# An antibody Fv against a bacterial DUF5615 domain-containing protein

Target, the DUF5615 domain-containing protein: MKFLLDAQLPKKLSLFLNYKGHDSIHTLDLPNKNKSKDSELNSLSIKEQRVLVSKDMDFVESILVSSKPYKLLYINTGNINNSQLEELFVNNLENIIVFFKDNRFVELTSENIILHG

Starting Fv, numbered sequentially along each chain: VH: QVQLQQSGPRLVRPSQTLSLTCAISGDSVSSSSGVWSWIRQSPSRGLEWLGRTYYRTVWLNDYAVSVKSRITVNPDTSRNQFTLQLNSVTPEDTALYYCARALRVGDIVLPGILAYWGQGTLVTVSS VL: QSALTQPASVSGSPGQSITISCTGTSSLTRFGAGVNWYQQHPDKAPKVLLYEDSQRPSGVSSRFSGSKSGNTASLTISGLQAEDQADYHCSSVDDGLRIVFGGGTKLTVL

Folding the sequences together gives this model.
């Protein structure tokens, strides 16, 4: 699968996805880094068919209203540290990949995976 | 069939930059399935992975912590090769240097596994 | 110094089975990294024997097998042959997903 991680997520998650044989990039690796606009990330997601991974509610609004990005993994875990987020992501990755076969919008919480269709 | 051919000087003086080149045949350095690494081997430290470069929409690099302040690994798409630059060398950088490409199994690239290796270049750092 | 520990040497006779250990695998990363094995003959580059604990690349003999239990990975060579005399390296990744090698094991076939 192909992924695009938002700048607020740990770069280590993008490394992990590549380590597992996926094609992942992190927004901080892009030319504009943390100044990359939401429209730029949406366009890259669509052009390269990358699941956008983000904590930002603006992408939830965008996928519901404008059908952008290509697919969204919304991270809604509350106030956990990067180590806890990394472990949660790793433990749930295989299921998340399966869910993106039939869904465009998936949400990861600290307790659940929620499928939004 | 992927083949890696190394070149570069065998003697480098302390404080200078060690530069090595790895020429690729049978694949493209910019292939999305390519992950290109440098490794060195010495009697005292054994095998040490130094860093890698690979293309995912942009060029990406990962470096070993022990050398990350001194290392640059660069692709050269026009010559289909990649290079190692290691700055400010000391005699402790004396080693047999290898370039390598990651394993691919079907459509899966496994960056942690080094399947194709160059022939090796022994580099001595000495005054 | 490597976080993966291998015996410095092992030996065996033709036809026997031997096992080389690689310890420290559980402490390298919480990402569940697999262990890889390389064979290196004198004056040659390493060659992948096994990856992800037990998987054999195409062209590697079924005499080479691998397992991992807890903190220790093992390479087993059955039906030992003279050409198996080489150095053997285990490898995995650290918490930053950087490649780490064990110290290496010299196998002597007597």
């Amino acid at each position: 699968m192909k992924f695009l991680l938002d700048a607020q997520l740990p770069k280590k998650l993008s490394l992990f996805l590549n380590y597992k044989g996926h094609d992942s990039i992190h927004t901080l690796d892009l030319p504009n880094k943390n100044k990359s606009k939401d429209s730029e990330l949406n366009s890259l997601s669509i052009k390269e068919q990358r699941v956008l991974v983000s904590k930002d509610m603006d992408f939830v609004e965008s996928i519901l209203v404008s059908s952008k990005p290509y697919k969204l993994l919304y991270i809604n875990t509350g106030n956990i540290n990067n180590s806890q987020l990394e472990e949660l992501f790793v433990n749930n990755l295989e299921n998340i990949i399966v869910f993106f076969k039939d869904n465009r919008f998936v949400e990861l919480t600290s307790e659940n995976i929620i499928l939004h269709g | 069939q992927v083949q890696l051919q190394q070149s570069g000087p065998r003697l480098v003086r302390p404080s200078q930059t060690l530069s090595l080149t790895c020429a690729i045949s049978g694949d493209s350095v910019s292939s999305s399935s390519g992950v290109w690494s440098w490794i060195r081997q010495s009697p005292s430290r054994g095998l040490e992975w130094l860093g890698r470069t690979y293309y995912r929409t942009v060029w990406l690099n990962d470096y070993a912590v022990s050398v990350k302040s001194r290392i640059t690994v660069n692709p050269d798409t026009s010559r289909n090769q990649f290079t190692l630059q290691l700055n400010s060398v000391t005699p402790e950088d004396t080693a047999l240097y290898y370039c390598a490409r990651a394993l691919r199994v079907g459509d899966i690239v496994l960056p942690g596994i080094l399947a194709y290796w160059g022939q090796g270049t022994l580099v001595t750092v000495s005054s | 110094q490597s976080a993966l520990t291998q015996p410095a040497s092992v030996s065996g006779s033709p036809g026997q089975s031997i096992t080389i250990s690689c310890t420290g695998t559980s402490s390298l990363t919480r990402f569940g990294a697999g262990v890889n094995w390389y064979q290196q003959h004198p004056d040659k580059a390493p060659k992948v024997l096994l990856y992800e604990d037990s998987q054999r690349p195409s062209g590697v003999s079924s005499r080479f097998s691998g397992s991992k239990s807890g903190n220790t990975a093992s390479l087993t060579i059955s039906g030992l042959q003279a050409e198996d005399q080489a150095d053997y390296h285990c490898s995995s990744v650290d918490d930053g997903l950087r490649i780490v090698f064990g110290g290496g094991t010299k196998l002597t076939v007597l």

Every structure and binding outcome described here came from prediction, not measurement.

## Step 1: heavy-chain R56→H/G112→I, light-chain D95→E

Heavy-chain R56 lay against target I25 and formed a salt bridge with D23, while heavy-chain G112 grazed target Y19. Light-chain D95 paired with target K12. The predicted effect was negative, and the parent was kept. The variant had no reliable pose, but histidine was probably a poor replacement for arginine's charge and reach.

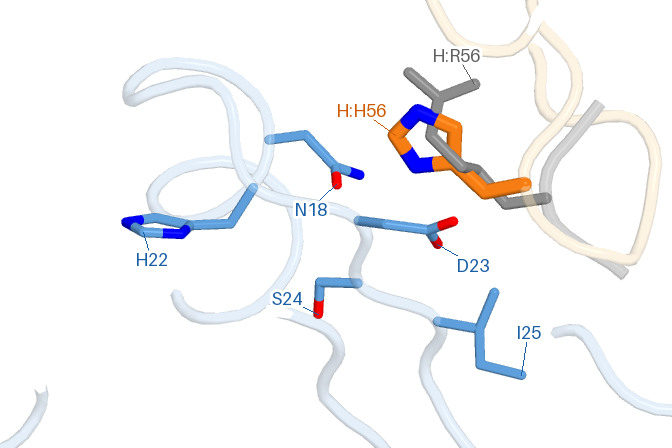
Heavy-chain R56→H near target D23 and I25, with the old side chain gray, the new one orange and target residues blue. These views use one predicted model apiece and draw its polar contacts as dashes; some don't hold up in repeat predictions, and the text doesn't count them.

## Step 2: heavy-chain R56→T, light-chain G34→W

This step replaced the arginine paired with target D23 and a glycine that skimmed target Y19. The calculation strongly disfavored it and left the pose unresolved. Lost charge pairing or crowding by tryptophan could have been responsible.

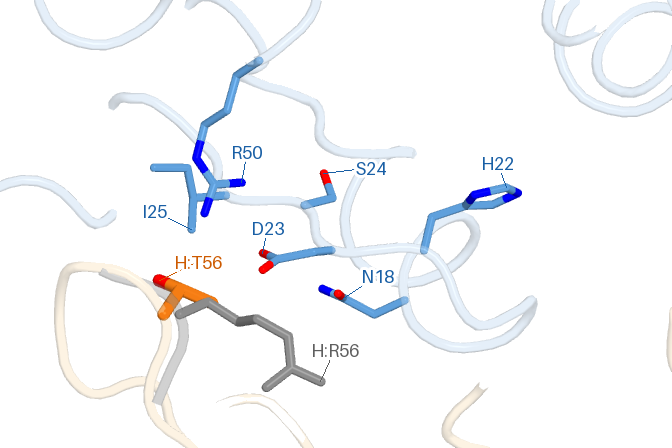
Heavy-chain R56→T overlaid on the parent's pose, near target D23, I25 and R50.

## Step 3: heavy-chain T57→R, light-chain F31→I

Heavy-chain T57 touched target I25 and hydrogen-bonded to E48 and R50. Light-chain F31 rested against target K12, F16, E86 and V90. The variant was far inferior by the score and could not be placed reliably. Arginine may have been too long for its site, or isoleucine too small to replace the ring.

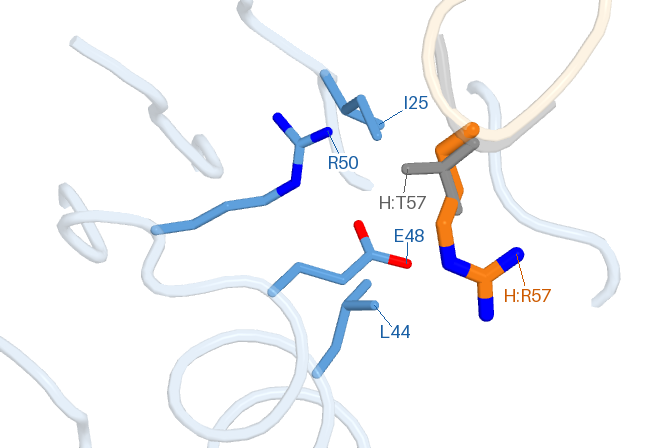
Heavy-chain T57→R beside target I25, L44, E48 and R50.

## Step 4: light-chain L97→N

The leucine, in CDR-L3, nestled against target L15, F16 and Y19. With asparagine, the modelled interaction became much weaker, and no dependable pose emerged. Since the two side chains are similar in size, this helical patch probably needed a nonpolar partner.

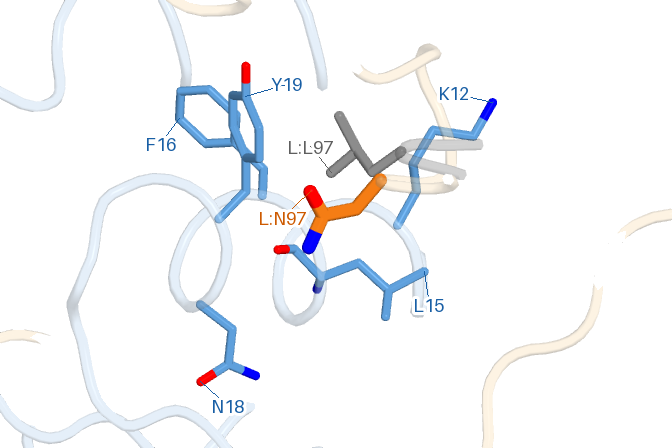
Light-chain L97→N overlaid on the parent's pose, near target L15, F16 and Y19.

## Step 5: light-chain A33→V

The alanine, in CDR-L1, scarcely reached target Y19. The calculation favored valine, and this variant became the parent. V33 packed against the target tyrosine, and the added nonpolar contact apparently outweighed the loss of packing between light-chain F31 and target E86.

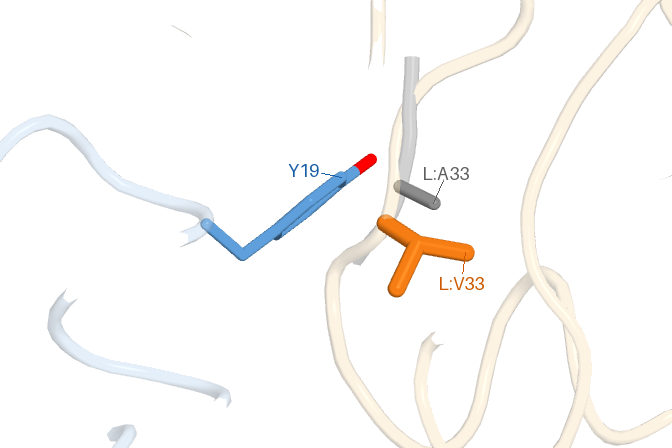
Light-chain A33→V beside target Y19.

## Step 6: heavy-chain T57→M, light-chain R30→Y

Heavy-chain T57 hydrogen-bonded to target E48 and R50, while light-chain R30 only brushed target S83 in this parent. The predicted effect was strongly negative. Methionine packed against target I25, L44 and E48 without those bonds, and tyrosine grazed target E86. Heavy-chain R56 gained a hydrogen bond to target N18, which presumably could not offset losing the threonine hydroxyl, the light-chain charge or both.

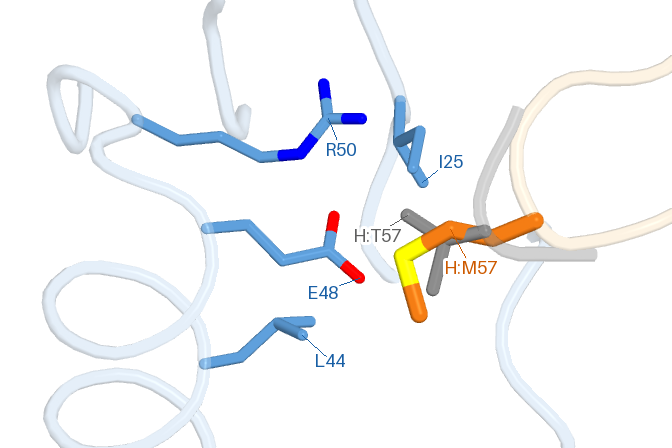
Heavy-chain T57→M among target I25, L44, E48 and R50.

## Step 7: light-chain F31→Y/G34→H

Light-chain F31 leaned on target K12, and light-chain G34 made a backbone hydrogen bond to target Y19. The modelled interaction got stronger, and both substitutions were carried forward. Tyrosine lay against target V90 and N91, while histidine kept the backbone bond and added a hydrogen bond to target K20. Either the shifted packing or the new bond may have helped.

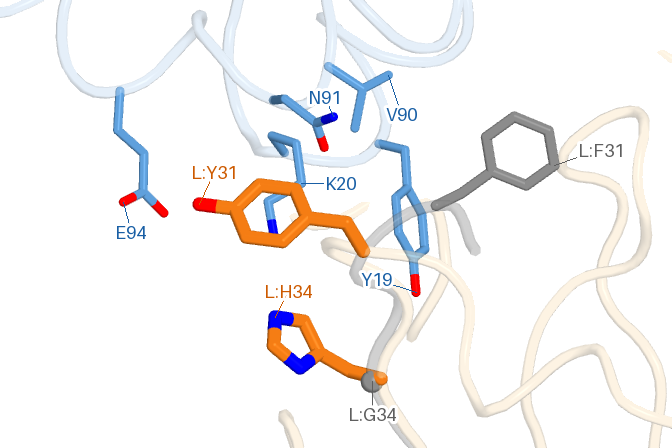
Light-chain F31→Y/G34→H near target Y19, K20, V90 and N91, with the old binder overlaid on the new pose.

## Step 8: heavy-chain L110→F/P111→V

In CDR-H3, the leucine lightly touched target Y19, K20 and G21, and the proline sat against target N18 and Y19. The pair proved far inferior to the parent by the score, with no trustworthy pose. Removing proline may have loosened the loop, although the bulkier phenylalanine could also have interfered.

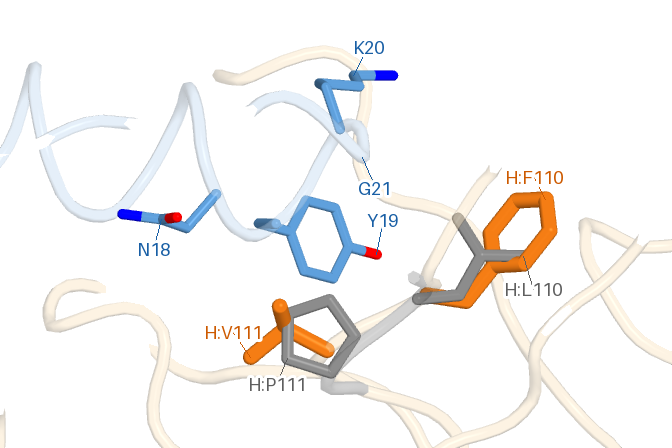
Heavy-chain L110→F/P111→V near target N18, Y19, K20 and G21.

## Step 9: heavy-chain V109→Q, light-chain G96→I

The valine made glancing contact with target N18 and G21, as the glycine did with target L15. This step was heavily disfavored by the calculation. Both new side chains remained peripheral. Light-chain R30 and Y31 gained hydrogen bonds to target S83 and E86, but packing was lost at target I25 and N91, suggesting an unhelpful shift across the interface.

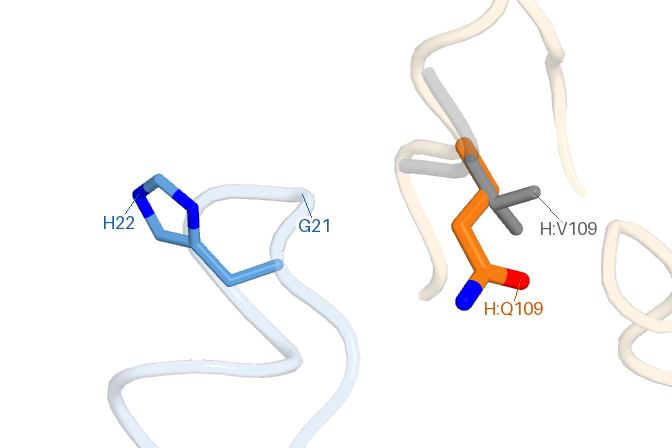
Heavy-chain V109→Q beside target G21 and H22.

## Step 10: heavy-chain L60→I

This CDR-H2 leucine rested on target D29. The modelled interaction weakened with its isomer. Isoleucine touched the same residue, so the contacts did not explain the difference.

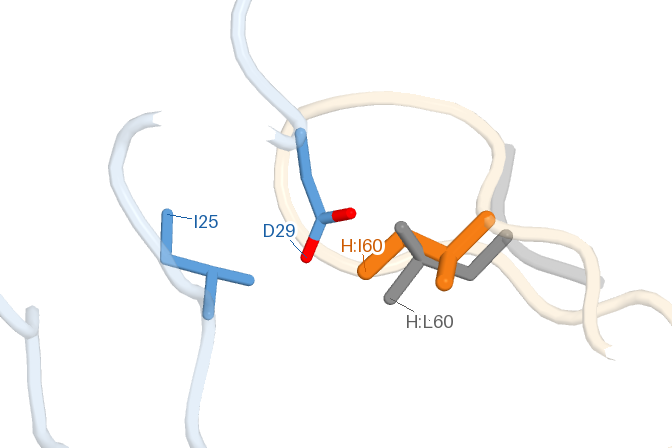
Heavy-chain L60→I near target I25 and D29.

## Step 11: heavy-chain I108→M, light-chain G32→N/L97→F

Heavy-chain I108 contacted target G21, light-chain G32 made a backbone hydrogen bond to target K20, and light-chain L97 covered target L15 and F16. The variant was superior by the score and became the parent.

Methionine stayed on target G21, asparagine made no lasting contact, and phenylalanine spanned target L15, F16 and Y19. Among other shifts, light-chain R30 regained a salt bridge with target E86, while light-chain H34 lost its bond to target K20. Fuller coverage of the nonpolar patch plausibly helped, but no substitution was tested alone.

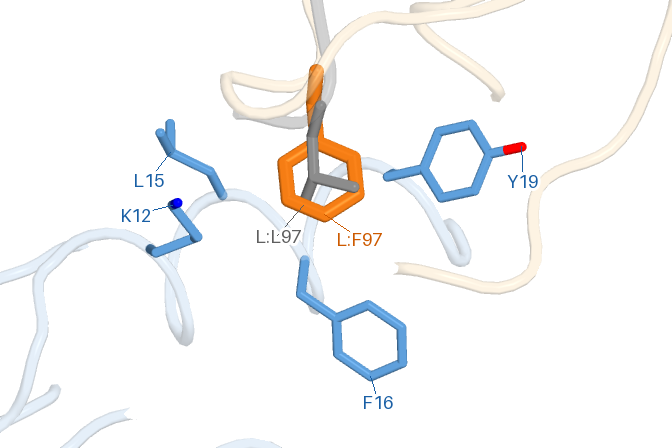
Light-chain L97→F beside target K12, L15, F16 and Y19.

## Step 12: heavy-chain V109→N, light-chain F97→K

The valine skirted target N18 and G21, and the phenylalanine lay across target L15, F16 and Y19. A large negative effect was predicted, and the pose was uncertain. Together with step 4, this suggested that the patch tolerated polar groups poorly, though the heavy-chain substitution may have contributed.

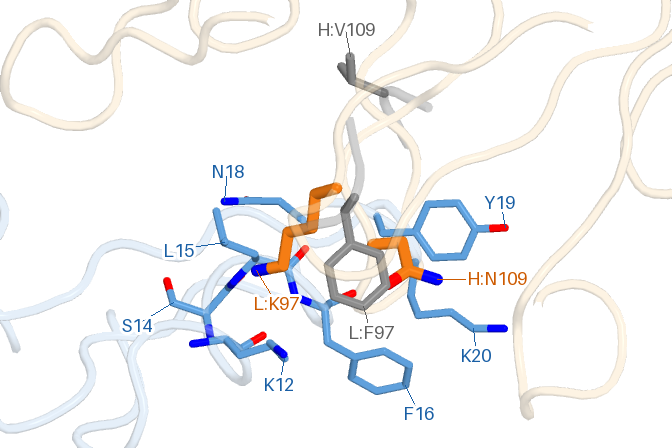
Light-chain F97→K and heavy-chain V109→N overlaid on the parent's pose, near target L15, F16, N18 and Y19.

## Step 13: heavy-chain A115→D, light-chain H34→K

The alanine had no persistent target contact, and the histidine made a backbone hydrogen bond to target Y19. The modelled interaction grew much weaker. Lysine kept that bond, and aspartate stayed off the target. CDR-H3 gained backbone bonds to target N18 and G21, but heavy-chain R56 lost its packing on target D23 and I25. Either new charge might have disturbed the arrangement of the loops.

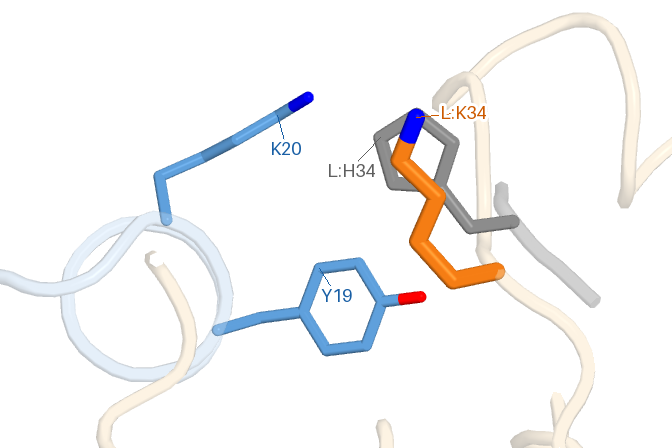
Light-chain H34→K beside target Y19 and K20.

## Step 14: heavy-chain G112→S

This CDR-H3 glycine made no stable target contact in the parent. Serine was strongly disfavored by the calculation. It grazed target Y19, and heavy-chain V109 settled against target N18, G21 and H22, but heavy-chain R56 lost its salt bridge to target D23. Glycine, also replaced without benefit in step 1, may have allowed a loop shape that kept distant contacts aligned.

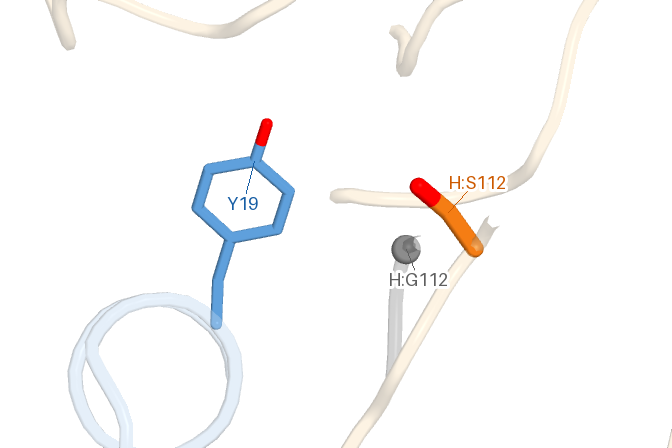
Heavy-chain G112→S beside target Y19.

## The resulting design

The best design came from step 11 and was far superior to the start by the score, with a confidently predicted interface. It carried heavy-chain I108→M and light-chain F31→Y/G32→N/A33→V/G34→H/L97→F.

Final Fv: VH: QVQLQQSGPRLVRPSQTLSLTCAISGDSVSSSSGVWSWIRQSPSRGLEWLGRTYYRTVWLNDYAVSVKSRITVNPDTSRNQFTLQLNSVTPEDTALYYCARALRVGDMVLPGILAYWGQGTLVTVSS VL: QSALTQPASVSGSPGQSITISCTGTSSLTRYNVHVNWYQQHPDKAPKVLLYEDSQRPSGVSSRFSGSKSGNTASLTISGLQAEDQADYHCSSVDDGFRIVFGGGTKLTVL

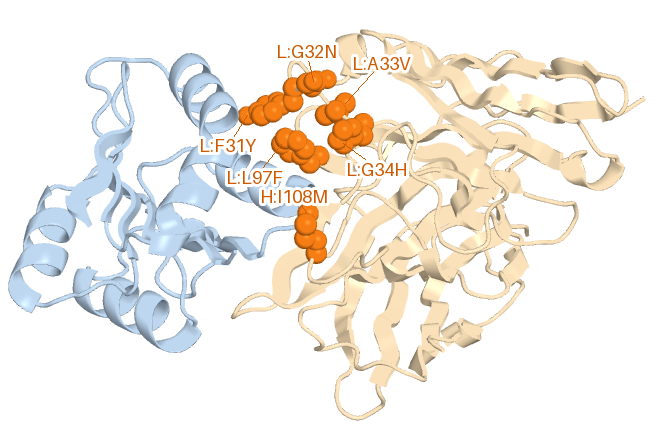
The final complex, with the target pale blue, the binder pale orange and side chains differing from the start as orange spheres.

## What the predictions favored

The predictions favored nonpolar coverage of target L15, F16 and Y19. The light chain supplied it through leucine or phenylalanine at 97 and valines at 33 and 93, helped by heavy-chain P111. Light-chain Y31 and H34 were favored as a pair, with the tyrosine finally packing on target K12, F16 and V90 and hydrogen-bonding to E86.

Complementary polar groups surrounded this patch. Heavy-chain R56 paired with target D23, and the small hydroxyl-bearing heavy-chain T57 bonded to target E48. Light-chain R30 and D95 paired with target E86 and K12, respectively.

The clearest things to avoid were a polar residue at light-chain 97, serine in place of heavy-chain G112, and isoleucine in place of heavy-chain L60. Replacements of heavy-chain R56, T57 or P111, and tryptophan or lysine at light-chain 34, were also disfavored, though they were tried only alongside other substitutions.